# A minibinder against ribosomal protein bS16

The target is bS16 from Gemmatimonas aurantiaca, a protein of the small ribosomal subunit. Its modelled binding site spans strands, neighbouring loops and a helical stretch, with many arginines and lysines among a few tyrosines and leucines.

Target sequence: MAVKIRLRREGRKKTPMYRIVVADSKAPRDGRFIEILGQYQPRGGENAIALKADRVNHWLNVGALPTDTVRSLLRRAGILKARHEARLAAKLQAAAVALPSGEA

The starting design is a helical minibinder of 94 residues: SEAALVAFIRSELAKIQEKFGMPDDDVELILDILVGFGKGDRDEDEMEDFREFSAALIISDIDDDNLEELFEEAKADIAKLMKKVKAFVKAMNQ

The two are predicted to dock like this:
Amino acid sequence: MAVKIRLRREGRKKTPMYRIVVADSKAPRDGRFIEILGQYQPRGGENAIALKADRVNHWLNVGALPTDTVRSLLRRAGILKARHEARLAAKLQAAAVALPSGEA
Amino acid sequence: SEAALVAFIRSELAKIQEKFGMPDDDVELILDILVGFGKGDRDEDEMEDFREFSAALIISDIDDDNLEELFEEAKADIAKLMKKVKAFVKAMNQ
């Protein structure tokens, strides 16, 4: 089953608010979702993006596909940078194990 | 090249920014998403979600009795820009 991370619009026309949700990729735009990962409030100032980072990382690790809009919000929140840095560190550690240990 | 696509989208978004008075942060967010759309096809539900998301951001600071009309105008402007992005990418690939 393919899952995606998408926005679900909440709030009023003049005060938009969105939840960031995990949903089945076949679910309708306004249908059921599996989990709420956070929210985005464009007018929220320094609290515009609120995320459950552990839950976001869990779903990304199991292959959930963010829409382009969600991906941009995750990038703005620093989630994608942290994941990139962690993967780079793991790659460098794996390479170090493959070499004779004289250069630690 | 991605740099050419970014420059194109930024120039087009500047027109929308001036028309509606968008904050720079909103422009950068919409630009980042549009670059993603230029890199591959998306289904119609995702594209419609983006058009509505962008229109809501564009009018979010406007205090006007005609918000319904402004929302539809902003949504139409974004839809036109999405078509221009597709055309630009197609031209780059030839």
């Amino acid at each position: 089953m393919a899952v995606k991370i998408r926005l679900r619009r909440e709030g009023r026309k003049k005060t938009p608010m969105y939840r960031i949700v995990v949903a089945d990729s076949k679910a309708p735009r306004d249908g059921r979702f599996i989990e709420i990962l956070g929210q985005y409030q464009p007018r929220g100032g320094e609290n515009a993006i609120a995320l459950k980072a552990d839950r976001v990382n869990h779903w990304l690790n199991v292959g959930a596909l963010p829409t382009d809009t969600v991906r941009s919000l995750l990038r703005r929140a620093g989630i994608l940078k942290a994941r990139h840095e962690a993967r780079l560190a793991a790659k460098l550690q794996a390479a170090a194990v493959a070499l004779p240990s004289g250069e630690a | 090249s991605e740099a050419a696509l970014v420059a194109f989208i930024r120039s087009e978004l500047a027109k929308i920014q001036e028309k509606f008075g968008m904050p720079d942060d909103d422009v950068e967010l919409i630009l980042d998403i549009l670059v993603g759309f230029g890199k591959g096809d998306r289904d119609e539900d995702e594209m419609e979600d983006f058009r509505e998301f962008s229109a809501a951001l564009i009018i979010s600071d406007i205090d006007d009795d005609n918000l319904e009309e402004l929302f539809e105008e902003a949504k139409a402007d974004i839809a036109k820009l999405m078509k221009k992005v597709k055309a630009f990418v197609k031209a780059m690939n030839q």

All structures and binding effects here are model predictions, and experiments might show something different.

## Binder helix 3 and the surface it faces

The first candidate carries F50I in binder helix 3 and is predicted to bind far more strongly than the starting design. The start cannot be placed reliably on the target, whereas this candidate settles with I50 against target D68. The phenyl ring may be too bulky here, though without a trustworthy starting pose this is only an inference. F50I is carried forward.

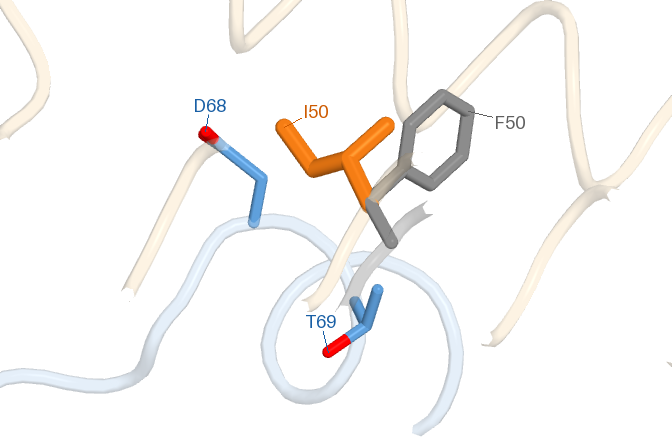
F50I beside target D68 and T69, with the old side chain in gray, the new one in orange and target residues in blue. Throughout, dashed lines are the polar contacts of just the one model drawn; a bond that most other predictions lack is treated as absent in the text.

E48Y, also in helix 3, appears highly detrimental to predicted binding. Binder E48 only grazes target R29, and the tyrosine rests against it. Binder E52 loses its salt bridge to that arginine, while binder D49 trades a hydrogen bond to target T69 for salt bridges to target R6 and R29. Removing an acid near a basic surface may be costly, but these mixed changes do not explain so large a drop. E48 stays.

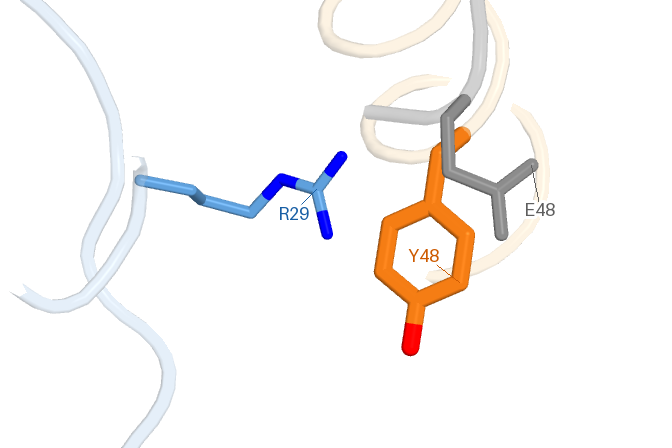
E48Y shown with target R29.

With A56D, further along helix 3, the binder is expected to grip the target better. The alanine makes only marginal contact with target Y18. The aspartate hydrogen-bonds to that tyrosine, forms a salt bridge with target R9 and lies against target P16, Y18 and P42. A short carboxylate plausibly suits a spot offering both a positive charge and a hydrogen-bond donor.

Elsewhere, binder E46 gains a hydrogen bond to the backbone of target D68, and binder D49 leaves target T69 for salt bridges with target R6 and R29. A56D joins F50I in the best design so far.

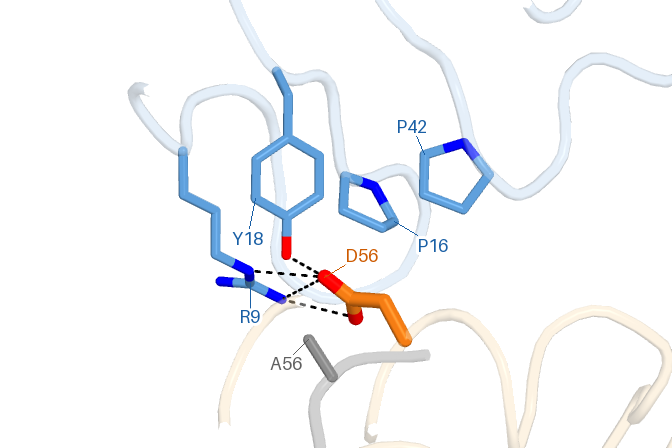
A56D among target R9, P16, Y18 and P42.

At the same position, D56L makes predicted binding weaker. Leucine touches target R9, K13, P16 and Y18, but can supply neither the salt bridge nor the hydrogen bond. Binder D49 also gives up its salt bridges and returns to target T69. Taken with the alanine result, this suggests that polar pairing matters more here than filling space. D56 stays.

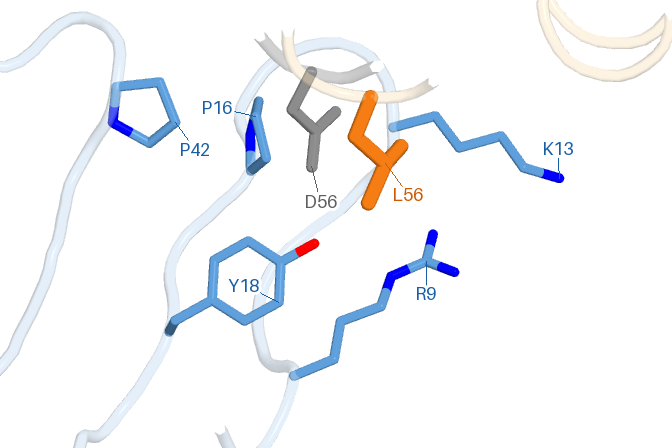
D56L among target R9, K13, P16, Y18 and P42.

With E46W, early in helix 3, modelled binding weakens. The glutamate lies against target T67 and hydrogen-bonds to the backbone of target D68, close to that residue's negative charge. Tryptophan removes the like-charge pairing, contacts both residues and still hydrogen-bonds to target D68. The contacts do not account for the loss, and E46 is kept.

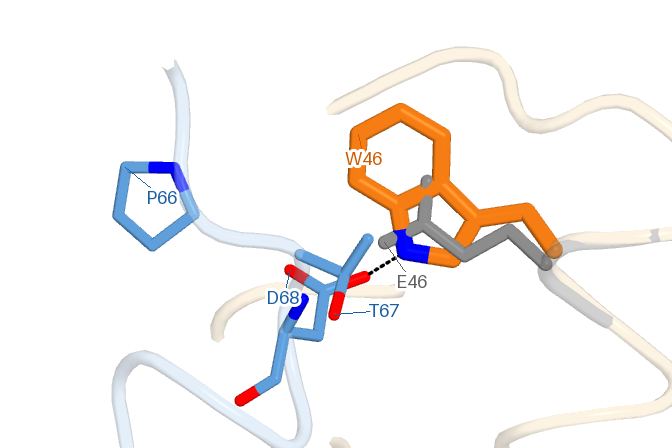
E46W beside target P66, T67 and D68.

## The flanking helices and the loop after helix 3

Put simply, E68A in binder helix 4 is predicted to leave the binder sticking about as tightly as before. The glutamate forms a salt bridge with target K13, while alanine has no lasting contact with the target. Ion pairs at a surface often contribute little because water competes for both partners, which may apply here. The mutation is not adopted.

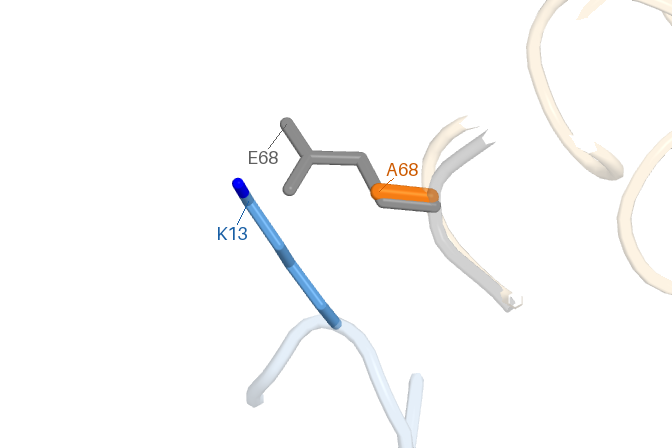
E68A shown with target K13.

The candidate with L29F, in binder helix 2, is computed to bind about as strongly as the best design so far. Leucine rests on target S72 and R76. Phenylalanine keeps both, reaches target L73 and adds a backbone hydrogen bond with target S72, while binder D25 gains a salt bridge to target R76. However, binder I33 loses its hydrogen bond to target S72 and binder F53 loses target L73, so gains and losses may cancel. L29 stays.

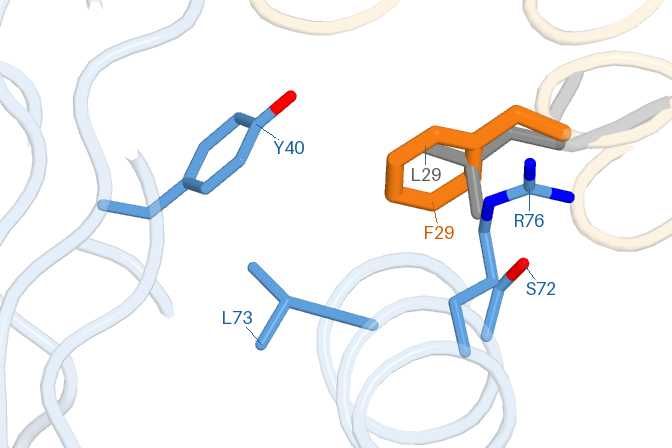
L29F among target Y40, S72, L73 and R76.

D26H, also in helix 2, appears beneficial to predicted binding. The aspartate has no persistent target contact, whereas histidine brushes target Y40 and P42, and binder L29 now reaches target L73. The direct contact is light, so the benefit may come from replacing a charge near these largely nonpolar rings, or from better seating of the helix. D26H is carried forward with F50I and A56D.

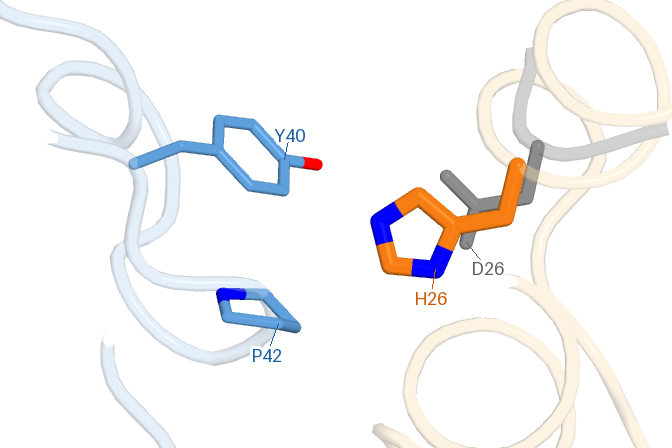
D26H beside target Y40 and P42.

With S60D, in the loop after helix 3, the binder is expected to grip the target worse. The aspartate keeps serine's backbone hydrogen bond to target R43 and adds packing and a salt bridge there. Yet backbone hydrogen bonds from binder E52 to target Y18 and from binder I59 to target R43 disappear, as does the contact of binder D56 with target P42. The new ion pair seems to come at the expense of the surrounding fit. S60 stays.

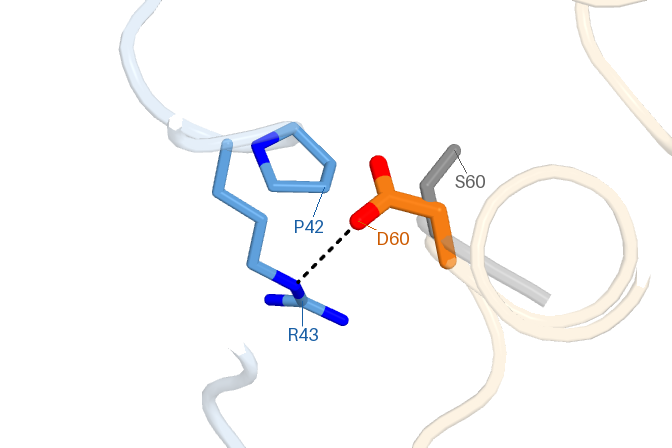
S60D beside target P42 and R43.

L67R, in binder helix 4, makes predicted binding no different to speak of. Arginine keeps leucine's contact with target K14 and hydrogen-bonds to the backbone of target K13, but brings positive charge near target R43. Binder D63 gains a salt bridge to that arginine and binder H26 a hydrogen bond to the backbone of target P42, while binder I59 and I62 lose their backbone bonds to target R43. The exchange appears even, and L67 is kept.

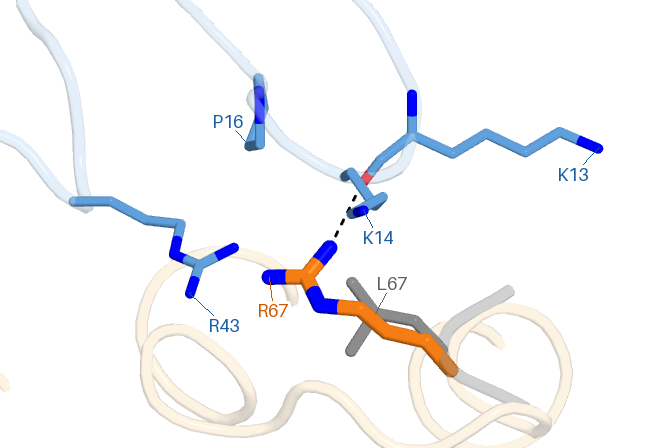
L67R among target K13, K14, P16 and R43.

With E28A, in binder helix 2, modelled binding holds steady. Both glutamate and alanine merely skim target R76. The acid forms no salt bridge despite the opposite charge nearby, so there is probably little to lose. The best design so far is unchanged.

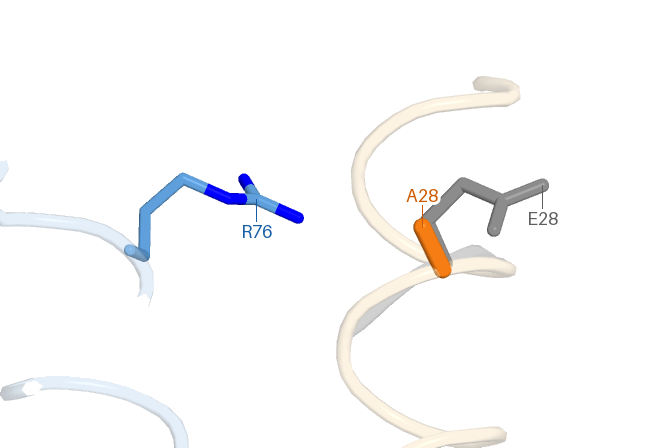
E28A shown with target R76.

## Around the target's tyrosines and the R43 loop

F53H, in binder helix 3, is predicted to make the binder stick less tightly. Phenylalanine sits among target L7, Y18, Y40, T69 and L73. Histidine keeps most of these and adds a backbone hydrogen bond with target Y18, but no longer reaches target L73, and binder D32 loses its hydrogen bond to target S72. This largely hydrophobic pocket probably prefers the larger, less polar ring. F53 stays.

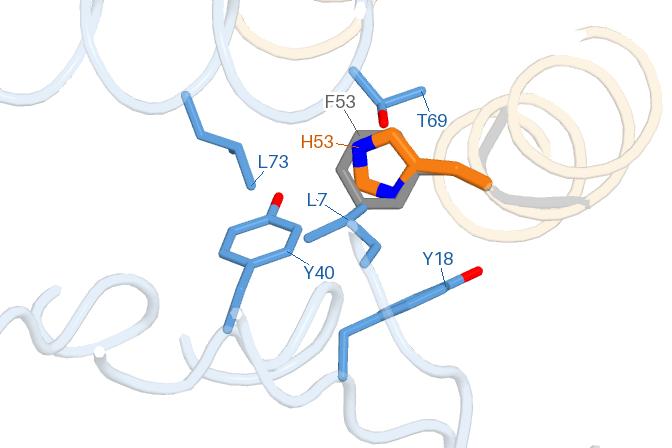
F53H among target L7, Y18, Y40, T69 and L73.

The candidate with I62M, in the loop after helix 3, is computed to bind about as strongly as the best design so far. Either residue makes a backbone hydrogen bond to target R43. That interaction needs no particular side chain, which likely explains the tolerance. I62 is kept.

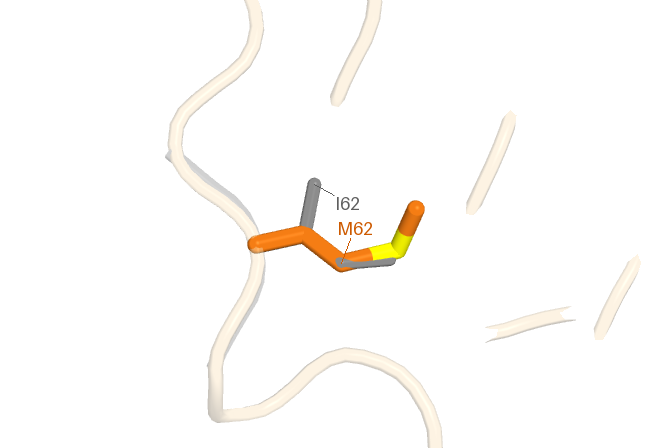
I62M, with no target residue near enough to be drawn.

L57F, in binder helix 3, appears highly detrimental to predicted binding. Both side chains lie against target Y40, but contacts shift elsewhere. In helix 2, binder D25 loses its backbone hydrogen bond to target R76, and binder L29 and D32 lose packing on target L73 and R75, respectively. Binder D45 and S60 gain contacts with target R29 and P42, apparently without compensating. The bulkier ring may push helix 2 out of position. L57 stays.

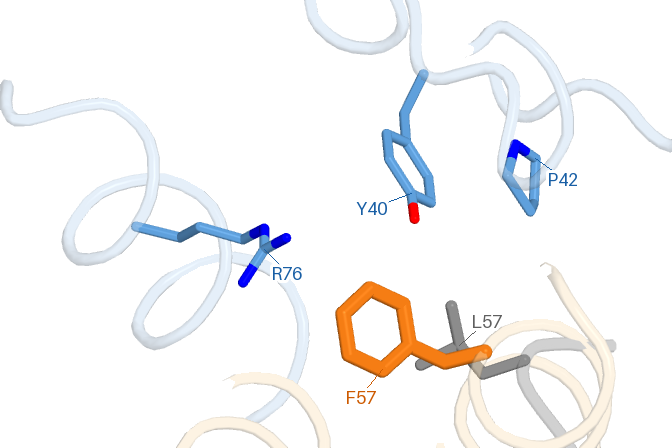
L57F shown with target Y40, P42 and R76.

## The target's basic loops and helical face

With E68W, in helix 4, the binder is expected to grip the target about the same. Tryptophan still touches target K13 but cannot keep the salt bridge, and binder F71 loses contact with target R9. As with alanine at this position, the ion pair looks dispensable, and added bulk brings no evident benefit. Binder E68 remains.

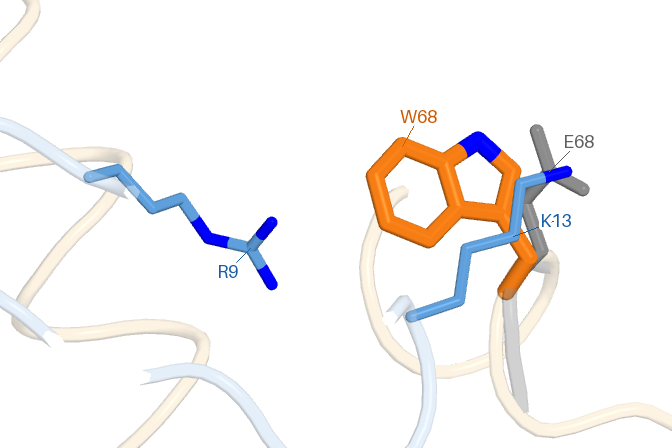
E68W beside target R9 and K13.

G36D, in binder helix 2, makes little difference to predicted binding. Glycine hardly reaches target D68 and R71. Aspartate forms salt bridges with target R71 and R75, but also sits near the negative charge of target D68, and binder D32 loses its hydrogen bond to target S72. These costs may offset the attraction, and the mutation is not adopted.

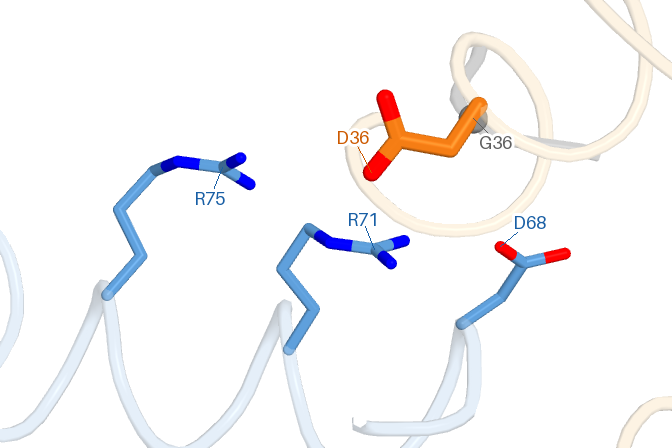
G36D among target D68, R71 and R75.

With D65M, in the loop before binder helix 4, computed binding holds steady. Acidic or hydrophobic, the residue makes only glancing contact with target K14, which suggests that its chemistry matters little. Binder S60 loses its backbone hydrogen bond to target R43 at no apparent cost. D65 stays.

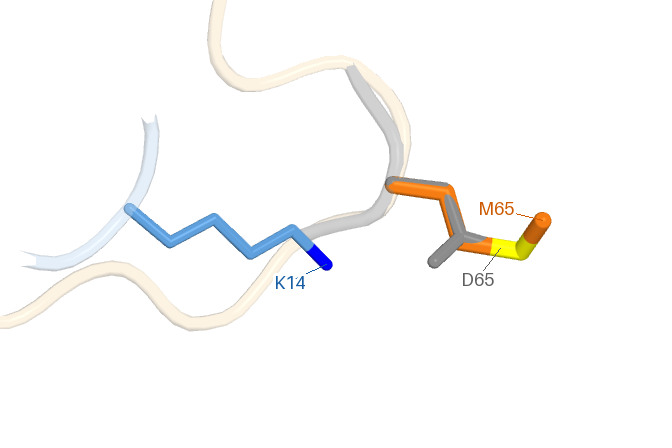
D65M shown with target K14.

Put simply, D24S in helix 2 is predicted to leave the binder sticking much as before. Neither aspartate nor serine keeps any contact with the target, consistent with a position outside the interface. The best design so far retains D24.

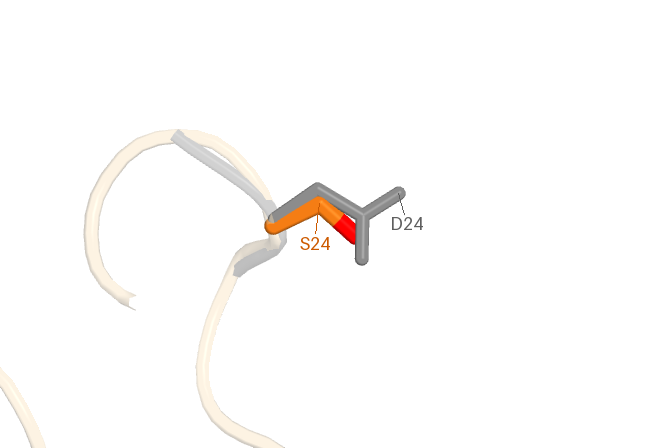
D24S, with no target residue close enough to show.

The candidate with I59V, at the end of binder helix 3, is modelled to bind about as strongly as the best design so far. Valine is slightly smaller, similarly branched, and keeps the backbone hydrogen bond to target R43. Binder S60 loses its own bond to that arginine and binder F71 loses contact with target R9, both seemingly tolerable changes. I59 is kept.

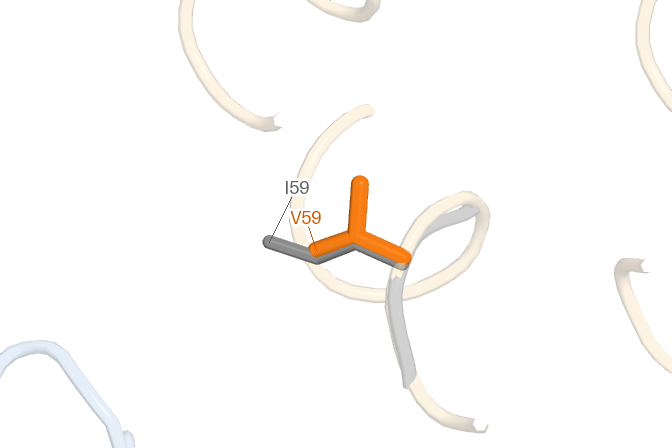
I59V, with no target residue within drawing range.

## The whole interface

The best design overall combines F50I, A56D and D26H. It has a confidently modelled interface and is predicted to bind far better than the start.

Its sequence is: SEAALVAFIRSELAKIQEKFGMPDDHVELILDILVGFGKGDRDEDEMEDIREFSADLIISDIDDDNLEELFEEAKADIAKLMKKVKAFVKAMNQ

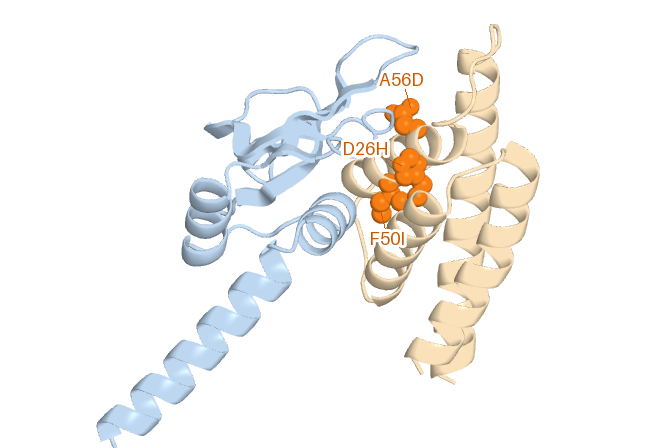
The whole complex, with the target in pale blue, the binder in pale orange and the side chains of H26, I50 and D56 as orange spheres.

The predictions favor an interface built around binder helix 3, with hydrophobic side chains of fitting size: isoleucine at 50 against target D68, phenylalanine at 53 among the target's leucines and tyrosines, and leucine at 57 against target Y40. They also favor aspartate at 56, paired with target R9 and Y18. Binder D49 and E52 supply acids for target R6 and R29, and glutamates at 46 and 48 fare better than the aromatics tried there.

Helix 2 meets the target's helical face through binder L29, D32 and I33, with histidine preferred to aspartate at 26. The loop after helix 3 holds target R43 through backbone bonds. The mutations tried at binder positions 24, 28, 29, 36, 59, 62, 65, 67 and 68 leave predicted binding about level.

The predictions argue against phenylalanine at binder 50 or 57, tyrosine at 48, tryptophan at 46, histidine at 53, leucine at 56 and aspartate at 60. Even on this basic target an extra salt bridge is no guarantee of a gain, and the models favor acids that find their partners while leaving the neighbouring contacts intact.